# Shaping a minibinder against a DUF1289 protein

The starting design is a helical minibinder of 84 residues, modelled with its second and third helices lying against a DUF1289 domain-containing protein from Azospirillaceae.

Target: MKASADTSSPCVKRCGFEGGLCRGCLRTRAEVKGWKQLPDERKAEINARVRTEIAAVAGVREMRKLDKRIRKLEAKLEALRDKRAAIAGTSADARIRLVAG

Starting binder: SRLFRRLISMIESSNLSDQAKYLLTLFVFDIIDDLEEGELEADDEEELENMARLWREMFAERGVSDDDVVEMMDEIIRVVRRSQ

This is the structural model for those sequences.
Amino acid sequence: MKASADTSSPCVKRCGFEGGLCRGCLRTRAEVKGWKQLPDERKAEINARVRTEIAAVAGVREMRKLDKRIRKLEAKLEALRDKRAAIAGTSADARIRLVAG
Amino acid sequence: SRLFRRLISMIESSNLSDQAKYLLTLFVFDIIDDLEEGELEADDEEELENMARLWREMFAERGVSDDDVVEMMDEIIRVVRRSQ
């Protein structure tokens, strides 16, 4: 199977270079400015890094979304358990008054 | 945004390694993107701490886990919380 190096420009037109990185494509400023002069090997290396970083960030975002949903469900479960306990506590409290009286 | 520039300036002015600064910049991008998209509120301390924990795990997988990096992440979180 022939391995194909990706040398295409990864520009997504969301470029902003705060911190020396493009927010959209994750290339450094130097990498973007010098792209056309880079050998294909260097372009493929940069693209592989960018792809790896995008996947890593997406993974962290997905895990955070799952944790947030889990927390919401746990809060609902706890609210239901509290409601159930309040009903049980009311019955126990009524029984305590009868014994004390 | 002022928050974005402040966070990037904190990273750039640090004595951390280039790899640590690179990863911290990605962390800041993620925070800023989530705030702008409404997926994160700056005053949601629990969500911010969970985000920092997940990013620390990713940093550790990359061999970037010393105390100075952890402290910078904590400072970034504190600045985000105060931006509210």

At one end, binder F4, I8, Y22, T25 and F29 cover a target loop carrying E18, G19, L21, R23 and L26. In the middle, binder L54 and W55 meet a nonpolar helical patch made of target V57, V60 and M63. Beyond it, acidic binder side chains pair with target R61, R64 and R71.

All structures and outcomes here are computed, not measured, with each effect drawn from comparing predicted interfaces. Every trial mutates the parent sequence, the best binder so far. Residues belong to the binder unless marked as the target's.

## Trial 1: E46->Q

E46, in helix 3, forms a salt bridge with target R71. How does E46->Q affect the bound state?

Result: Its predicted stability is about the same, and the parent sequence stays.

Glutamine loses the charge pairing but still rests against target R71, while E39 and E47 pick up contacts with target K68. This salt bridge seems dispensable.

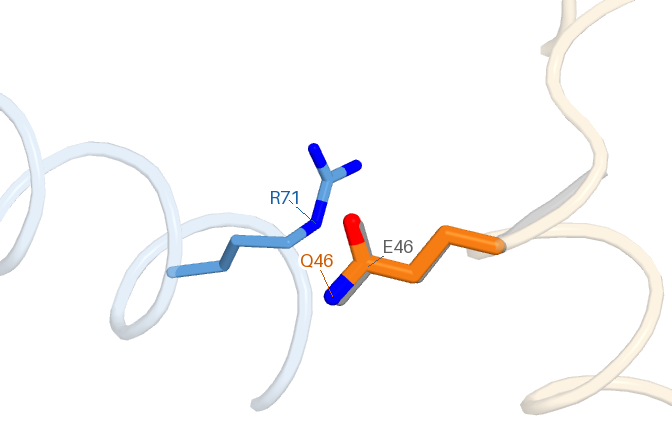
E46->Q beside target R71, with the old side chain in gray, the new one in orange and target residues in blue. The close-ups each come from a single predicted structure, whose polar contacts are dashed; some don't hold up in repeat predictions, and the text doesn't count them.

## Trial 2: E39->P

E39 sits in the loop after helix 2, grazing target R64, K65 and K68. What should we expect E39->P to do to binding?

Result: Probably weaken it, according to the prediction, so E39 stays.

Proline makes no lasting contact. Salt bridges appear from D30 to target R64 and from E41 to target K72, but D34 loses its bridge to target R61. A stiffer, less acidic loop may suit this basic surface less well.

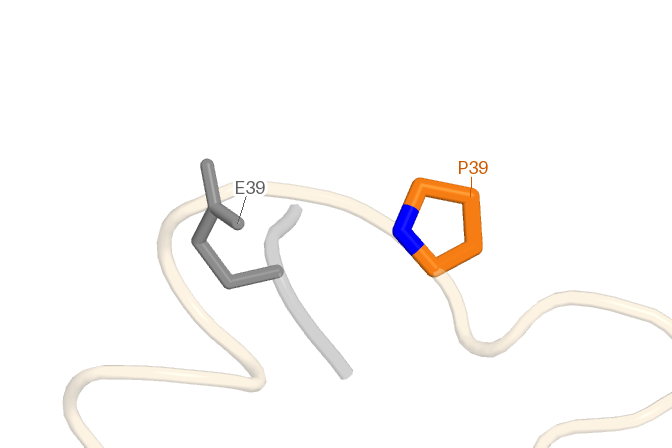
E39->P, with the earlier binder overlaid on the new pose and no target residue near enough to draw.

## Trial 3: E37->F and L54->M

E37, in helix 2, pairs with target R61, and L54, in helix 3, nestles against target V60, M63 and R64. Would E37->F with L54->M make the design bind any differently?

Result: Yes, it is predicted to bind more weakly, and neither mutation is kept.

The variant cannot be placed reliably on the target, so its contacts offer no explanation. Either the lost charge or the reshaped nonpolar side chain could be responsible.

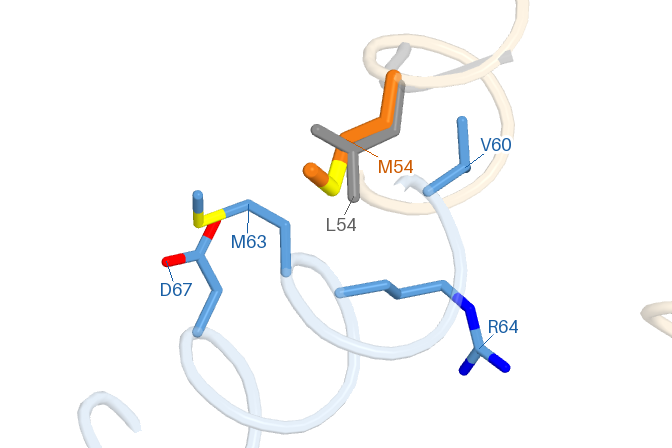
L54->M with target V60, M63, R64 and D67.

## Trial 4: D30->Y and E49->R

D30, in helix 2, makes a salt bridge with target R61, while E49, in helix 3, has no consistent partner on the target. D30->Y with E49->R: keep or toss?

Result: Keep; predicted binding improves, and both enter the parent sequence.

Y30 lies against target R61 and R64 and hydrogen bonds to the latter. An aromatic ring can cover more of an arginine's long side chain than aspartate can, which may explain the gain. R49 stays clear of the target, though its contribution cannot be excluded.

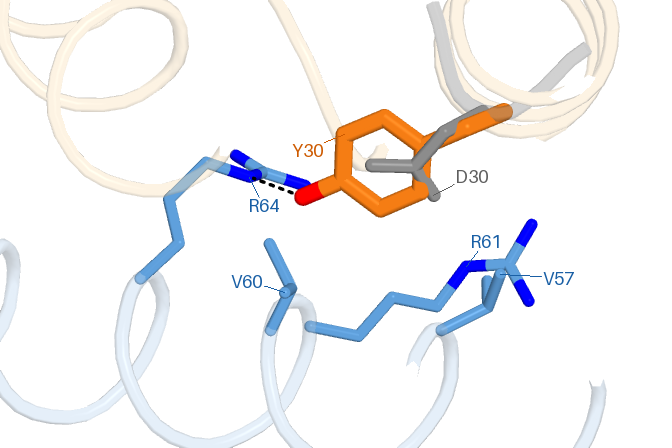
D30->Y with target V57, V60, R61 and R64.

## Trial 5: F29->Y and N50->K

F29, in helix 2, covers target L21, R23 and L26, and N50, in helix 3, hydrogen bonds to target D67. What would you anticipate from F29->Y with N50->K?

Result: A decline in predicted binding, so both are dropped.

Y29 retains the ring's contacts and adds a hydrogen bond to the backbone of target L21. K50, however, loses target D67 and sits near the like-charged target R71, which parts from E46. Repulsion is a plausible cause, but the mutations are not tested separately.

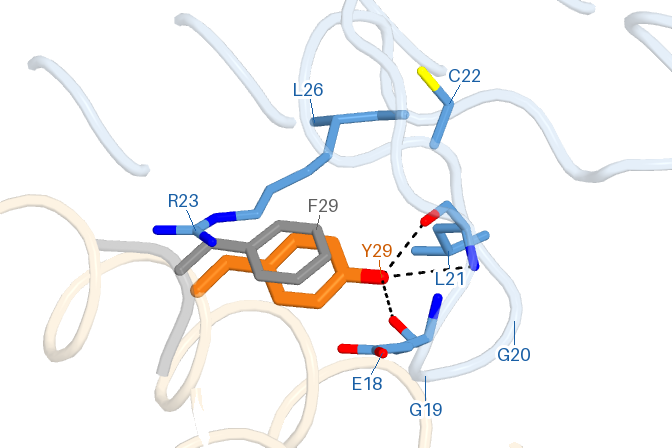
F29->Y with target E18, G19, G20, L21, C22, R23 and L26.

## Trial 6: Y22->R

Y22, in helix 2, touches target L21 and E53 and hydrogen bonds to target R49. What is the impact of Y22->R on the bound state?

Result: The modelled complex is stabilised, and R22 joins the parent sequence.

Arginine still reaches target L21 and now forms a salt bridge with target E53. That pairing apparently outweighs the cost of lying against the positive target R49.

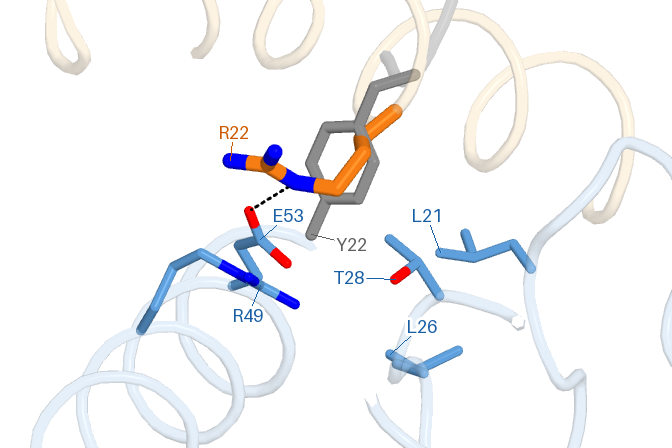
Y22->R with target L21, L26, T28, R49 and E53.

## Trial 7: R22->S and L54->V

R22 spans target L21, R49 and E53, while L54 leans on target M63 and R64. What are R22->S and L54->V likely to do to binding strength?

Result: Probably weaken it greatly, the prediction suggests. The parent sequence is unchanged.

No trustworthy bound arrangement emerges. Both replacements are shorter and may fail to reach their partners, and serine cannot form a salt bridge, but the loss cannot be assigned to either.

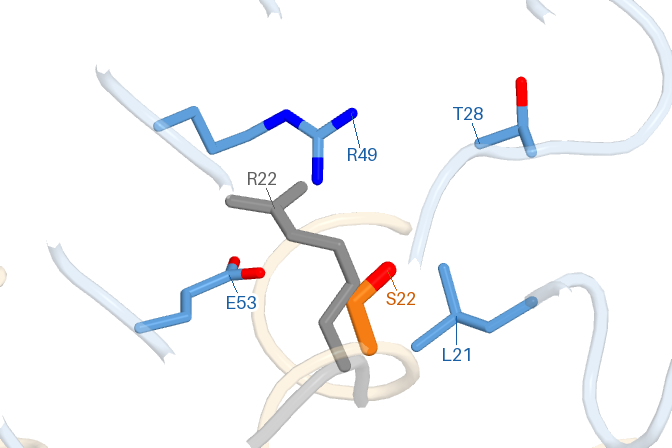
R22->S with target L21, T28, R49 and E53.

## Trial 8: M58->W

M58, in helix 3, rests on target A56 and V60. Would M58->W change how the design binds?

Result: Yes, computed binding is weaker, so M58 stays.

Tryptophan keeps those partners and extends to target E53 and V57, while R62 loses hold of target T52 and E53. The bulky ring may disturb the fit around it. Touching more of the target is no guarantee of improvement.

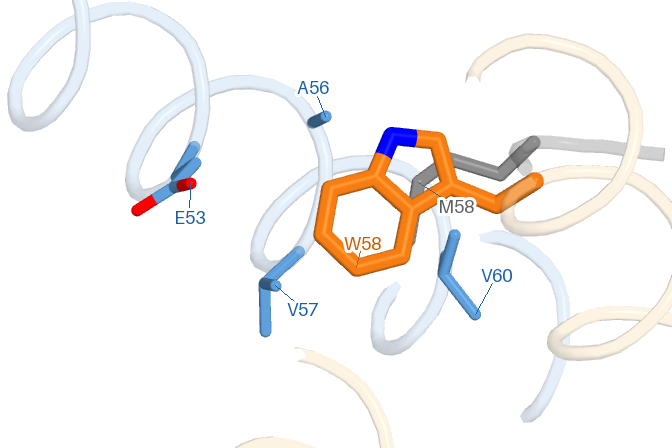
M58->W with target E53, A56, V57 and V60.

## Trial 9: L40->R

L40, in the loop between helices 2 and 3, only brushes target R64. Is L40->R one to keep or toss?

Result: Either, as predicted binding hardly moves. The parent sequence retains L40.

Arginine is just as peripheral. Y30 regains a hydrogen bond to target R64, while D34 loses its salt bridge to target R61, and such shifts may cancel out.

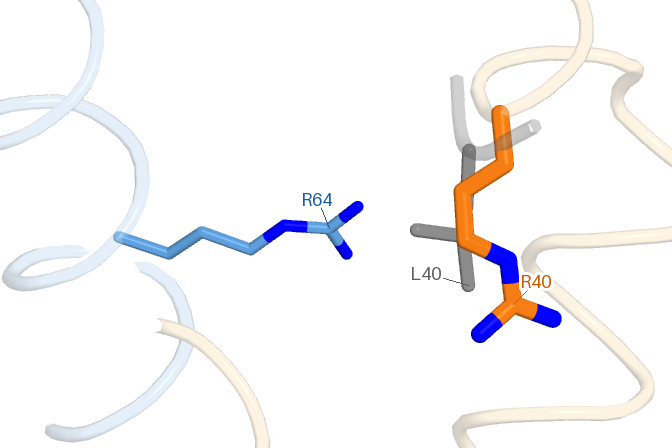
L40->R beside target R64.

## Trial 10: F4->M and Y30->F

F4, in helix 1, touches target E18, and Y30 now sits against target V57 and R61. What outcome would you expect from F4->M with Y30->F?

Result: Essentially no change in modelled binding, and neither is carried forward.

M4 reaches target E18 and R23, and F30 covers target V57, V60, R61 and R64. Unless the mutations offset each other, the ring at position 30 seems to work without its hydroxyl.

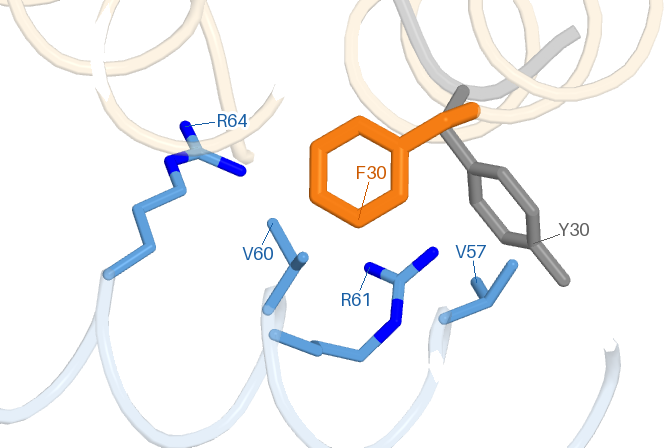
Y30->F with target V57, V60, R61 and R64.

## Trial 11: R22->K and L26->A

R22 pairs with target E53. One helical turn along, binder L26 meets the target's L21 and L26. How does the bound state respond to R22->K with L26->A?

Result: It is predicted to be strongly destabilised, so both are discarded.

Lysine remains near the positive target R49 but makes no compensating bridge to target E53. Alanine only skims target L21 and V57. Lost charge pairing and lost nonpolar bulk may both contribute.

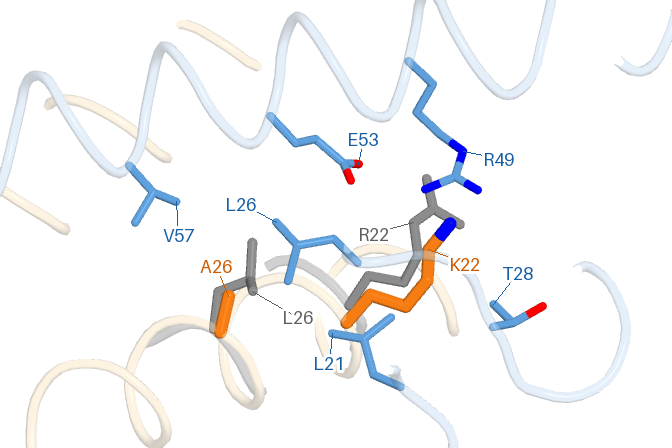
R22->K and L26->A with target L21, L26, T28, R49, E53 and V57.

## Trial 12: W55->M

W55, in helix 3, presses against target V57 and V60. What, if anything, should W55->M do to binding?

Result: Probably strengthen it, by the prediction, and M55 enters the parent sequence.

Methionine touches only target V60, but new contacts form elsewhere: E12 with target G19, L23 with target V57, and binder L26 with target E53. A slimmer, flexible side chain may let the other helices settle better, even though E47 and R62 give up polar contacts.

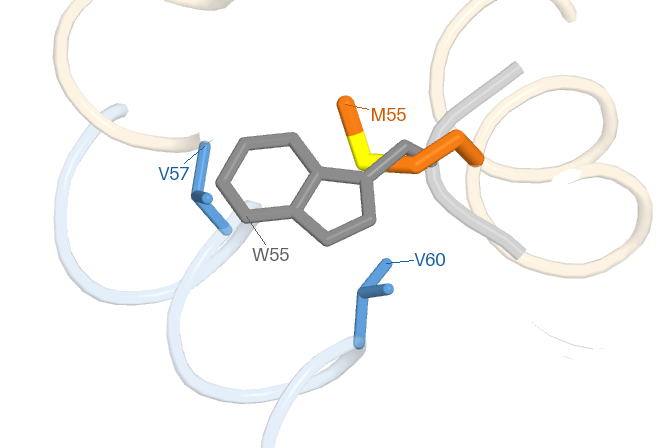
W55->M with target V57 and V60.

## Trial 13: F4->E and L26->I

F4 contacts target E18, and binder L26 now meets target L21, L26, E53 and V57. F4->E with L26->I: keep or toss?

Result: Keep; computed binding improves, and the parent sequence takes both.

E4 forms a salt bridge with target R23, despite sitting near the acidic target E18. I26 holds leucine's partners except target L21, and F29 gains a backbone hydrogen bond with target R23. A better grip on that arginine may be the reason, though neither mutation is isolated.

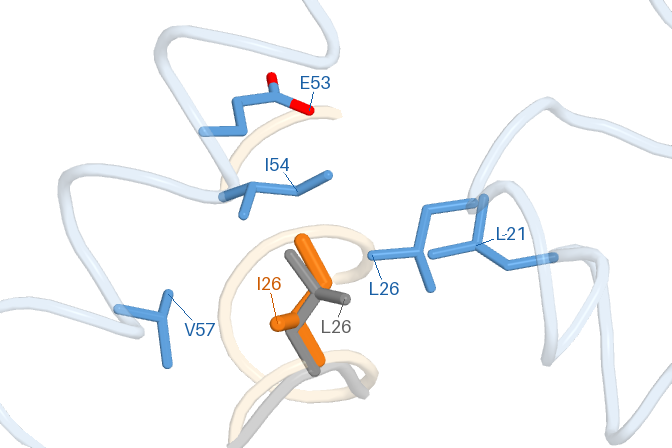
Binder L26->I with target L21, L26, E53, I54 and V57.

## Trial 14: M51->Y and R82->A

M51, in helix 3, lies against target R64, while R82, in helix 4, makes no regular contact. What would you anticipate from M51->Y with R82->A?

Result: Little change in predicted binding, so the parent sequence stands.

Y51 spreads over target V60, R61 and R64, and A82 remains outside the interface. Nearby salt bridges reshuffle, and the broader coverage brings no evident benefit.

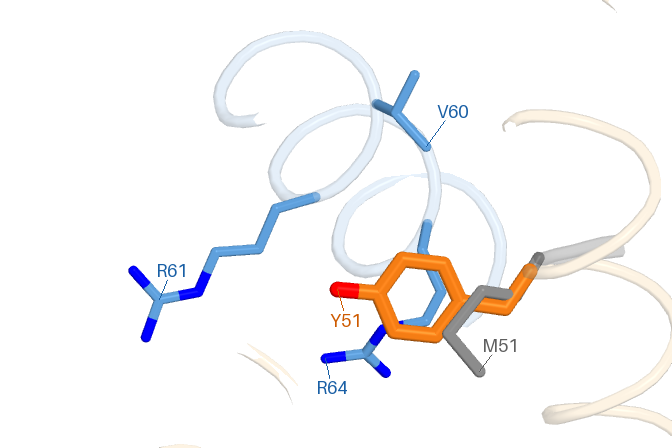
M51->Y with target V60, R61 and R64.

## Trial 15: Q19->S and Y30->I

In helix 2, Q19 lightly touches target E53, and Y30 covers target V57, A58 and R61. How would you describe the effect of Q19->S with Y30->I on the bound state?

Result: The modelled complex is sharply destabilised, and neither is kept.

S19 falls out of contact, I30 reaches only target V57, and L23 loses target E53 and V57. Since phenylalanine appears tolerated at position 30, losing the ring against target R61 is the likelier cause, although Q19->S may contribute.

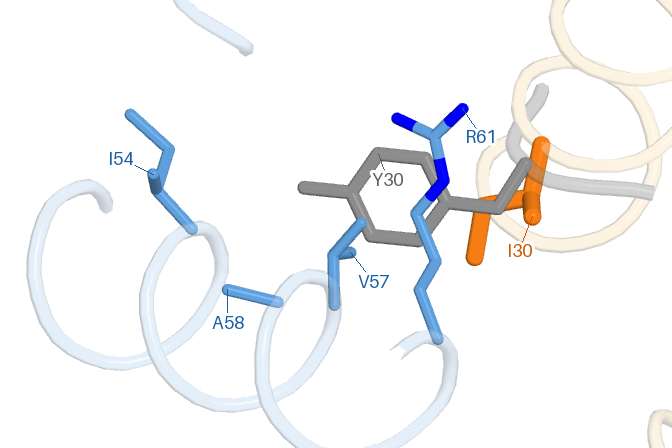
Y30->I with target I54, V57, A58 and R61.

## Trial 16: R22->E

R22 lies along target L21 and R49 and forms its salt bridge with target E53. What would you expect R22->E to do to binding?

Result: It is predicted to weaken binding severely, so R22 stays.

Glutamate retains only target L21, and the contacts of E12 and L23 fall away. Target R49 might look like a partner for an acid, yet no bridge forms. This position seems to depend on reaching target E53.

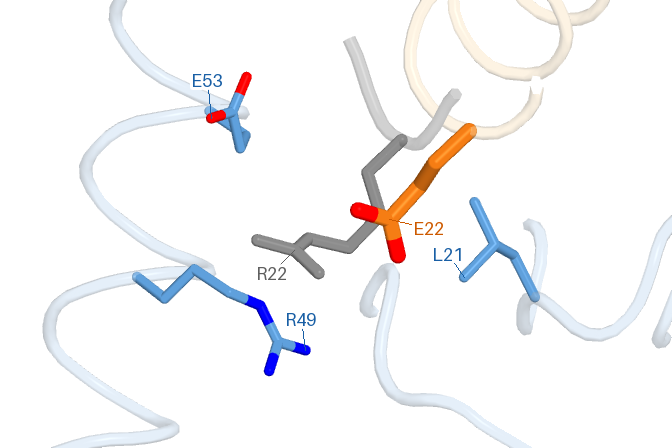
R22->E with target L21, R49 and E53.

## Trial 17: E41->S and R62->M

Loop residue E41 grazes target K68, and R62, in helix 3, now only skirts target T52, E53 and A56. Would E41->S with R62->M bind any differently from the parent sequence?

Result: No, predicted binding is essentially the same, and neither is adopted.

S41 has no stable contact, and M62 settles against target A56. Both positions appear marginal in this design.

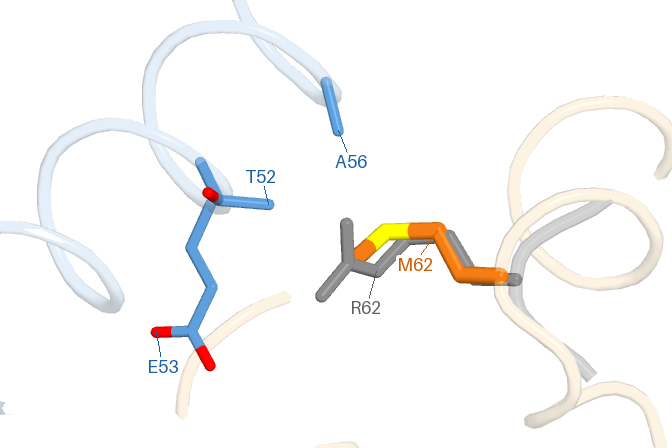
R62->M with target T52, E53 and A56.

## What this target wants from a binder

The best design carries F4->E, Y22->R, L26->I, D30->Y, E49->R and W55->M. Its predicted binding is far better than the starting design's, and its interface is modelled with confidence.

Final binder: SRLERRLISMIESSNLSDQAKRLLTIFVFYIIDDLEEGELEADDEEELRNMARLMREMFAERGVSDDDVVEMMDEIIRVVRRSQ

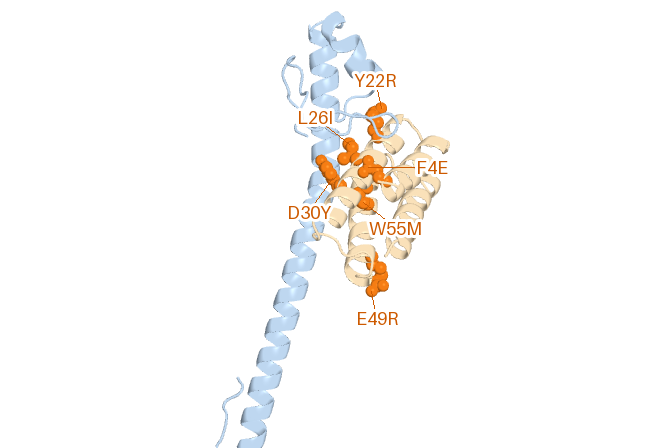
The final complex, with the target in pale blue, the binder in pale orange and side chains that differ from the start as orange spheres.

On helix 2, the predictions favor arginine at 22 to pair with target E53, a substantial aliphatic residue such as isoleucine at 26, and an aromatic ring at 30 against target V57 and R61. The evidence is most direct for position 22, since 26 and 30 change only alongside other positions. T25 and F29 cover the target loop, with acids at 4 and 33 pairing with target R23.

On helix 3, they favor medium-sized nonpolar side chains around target V60: leucine is retained at 54, and methionine outperforms tryptophan at both 55 and 58. Acids such as D34 and E47 face the target's basic stretch from R61 to R71, while N50 and R53 engage target D67. Positions 40, 41, 46, 51 and 62 appear to tolerate the replacements tried.

The predictions argue against glutamate at 22, proline at 39 and tryptophan at 55 or 58. With less certainty, because the mutations come in pairs, they also discourage serine or lysine at 22, alanine at 26, isoleucine at 30, lysine at 50 and methionine or valine at 54.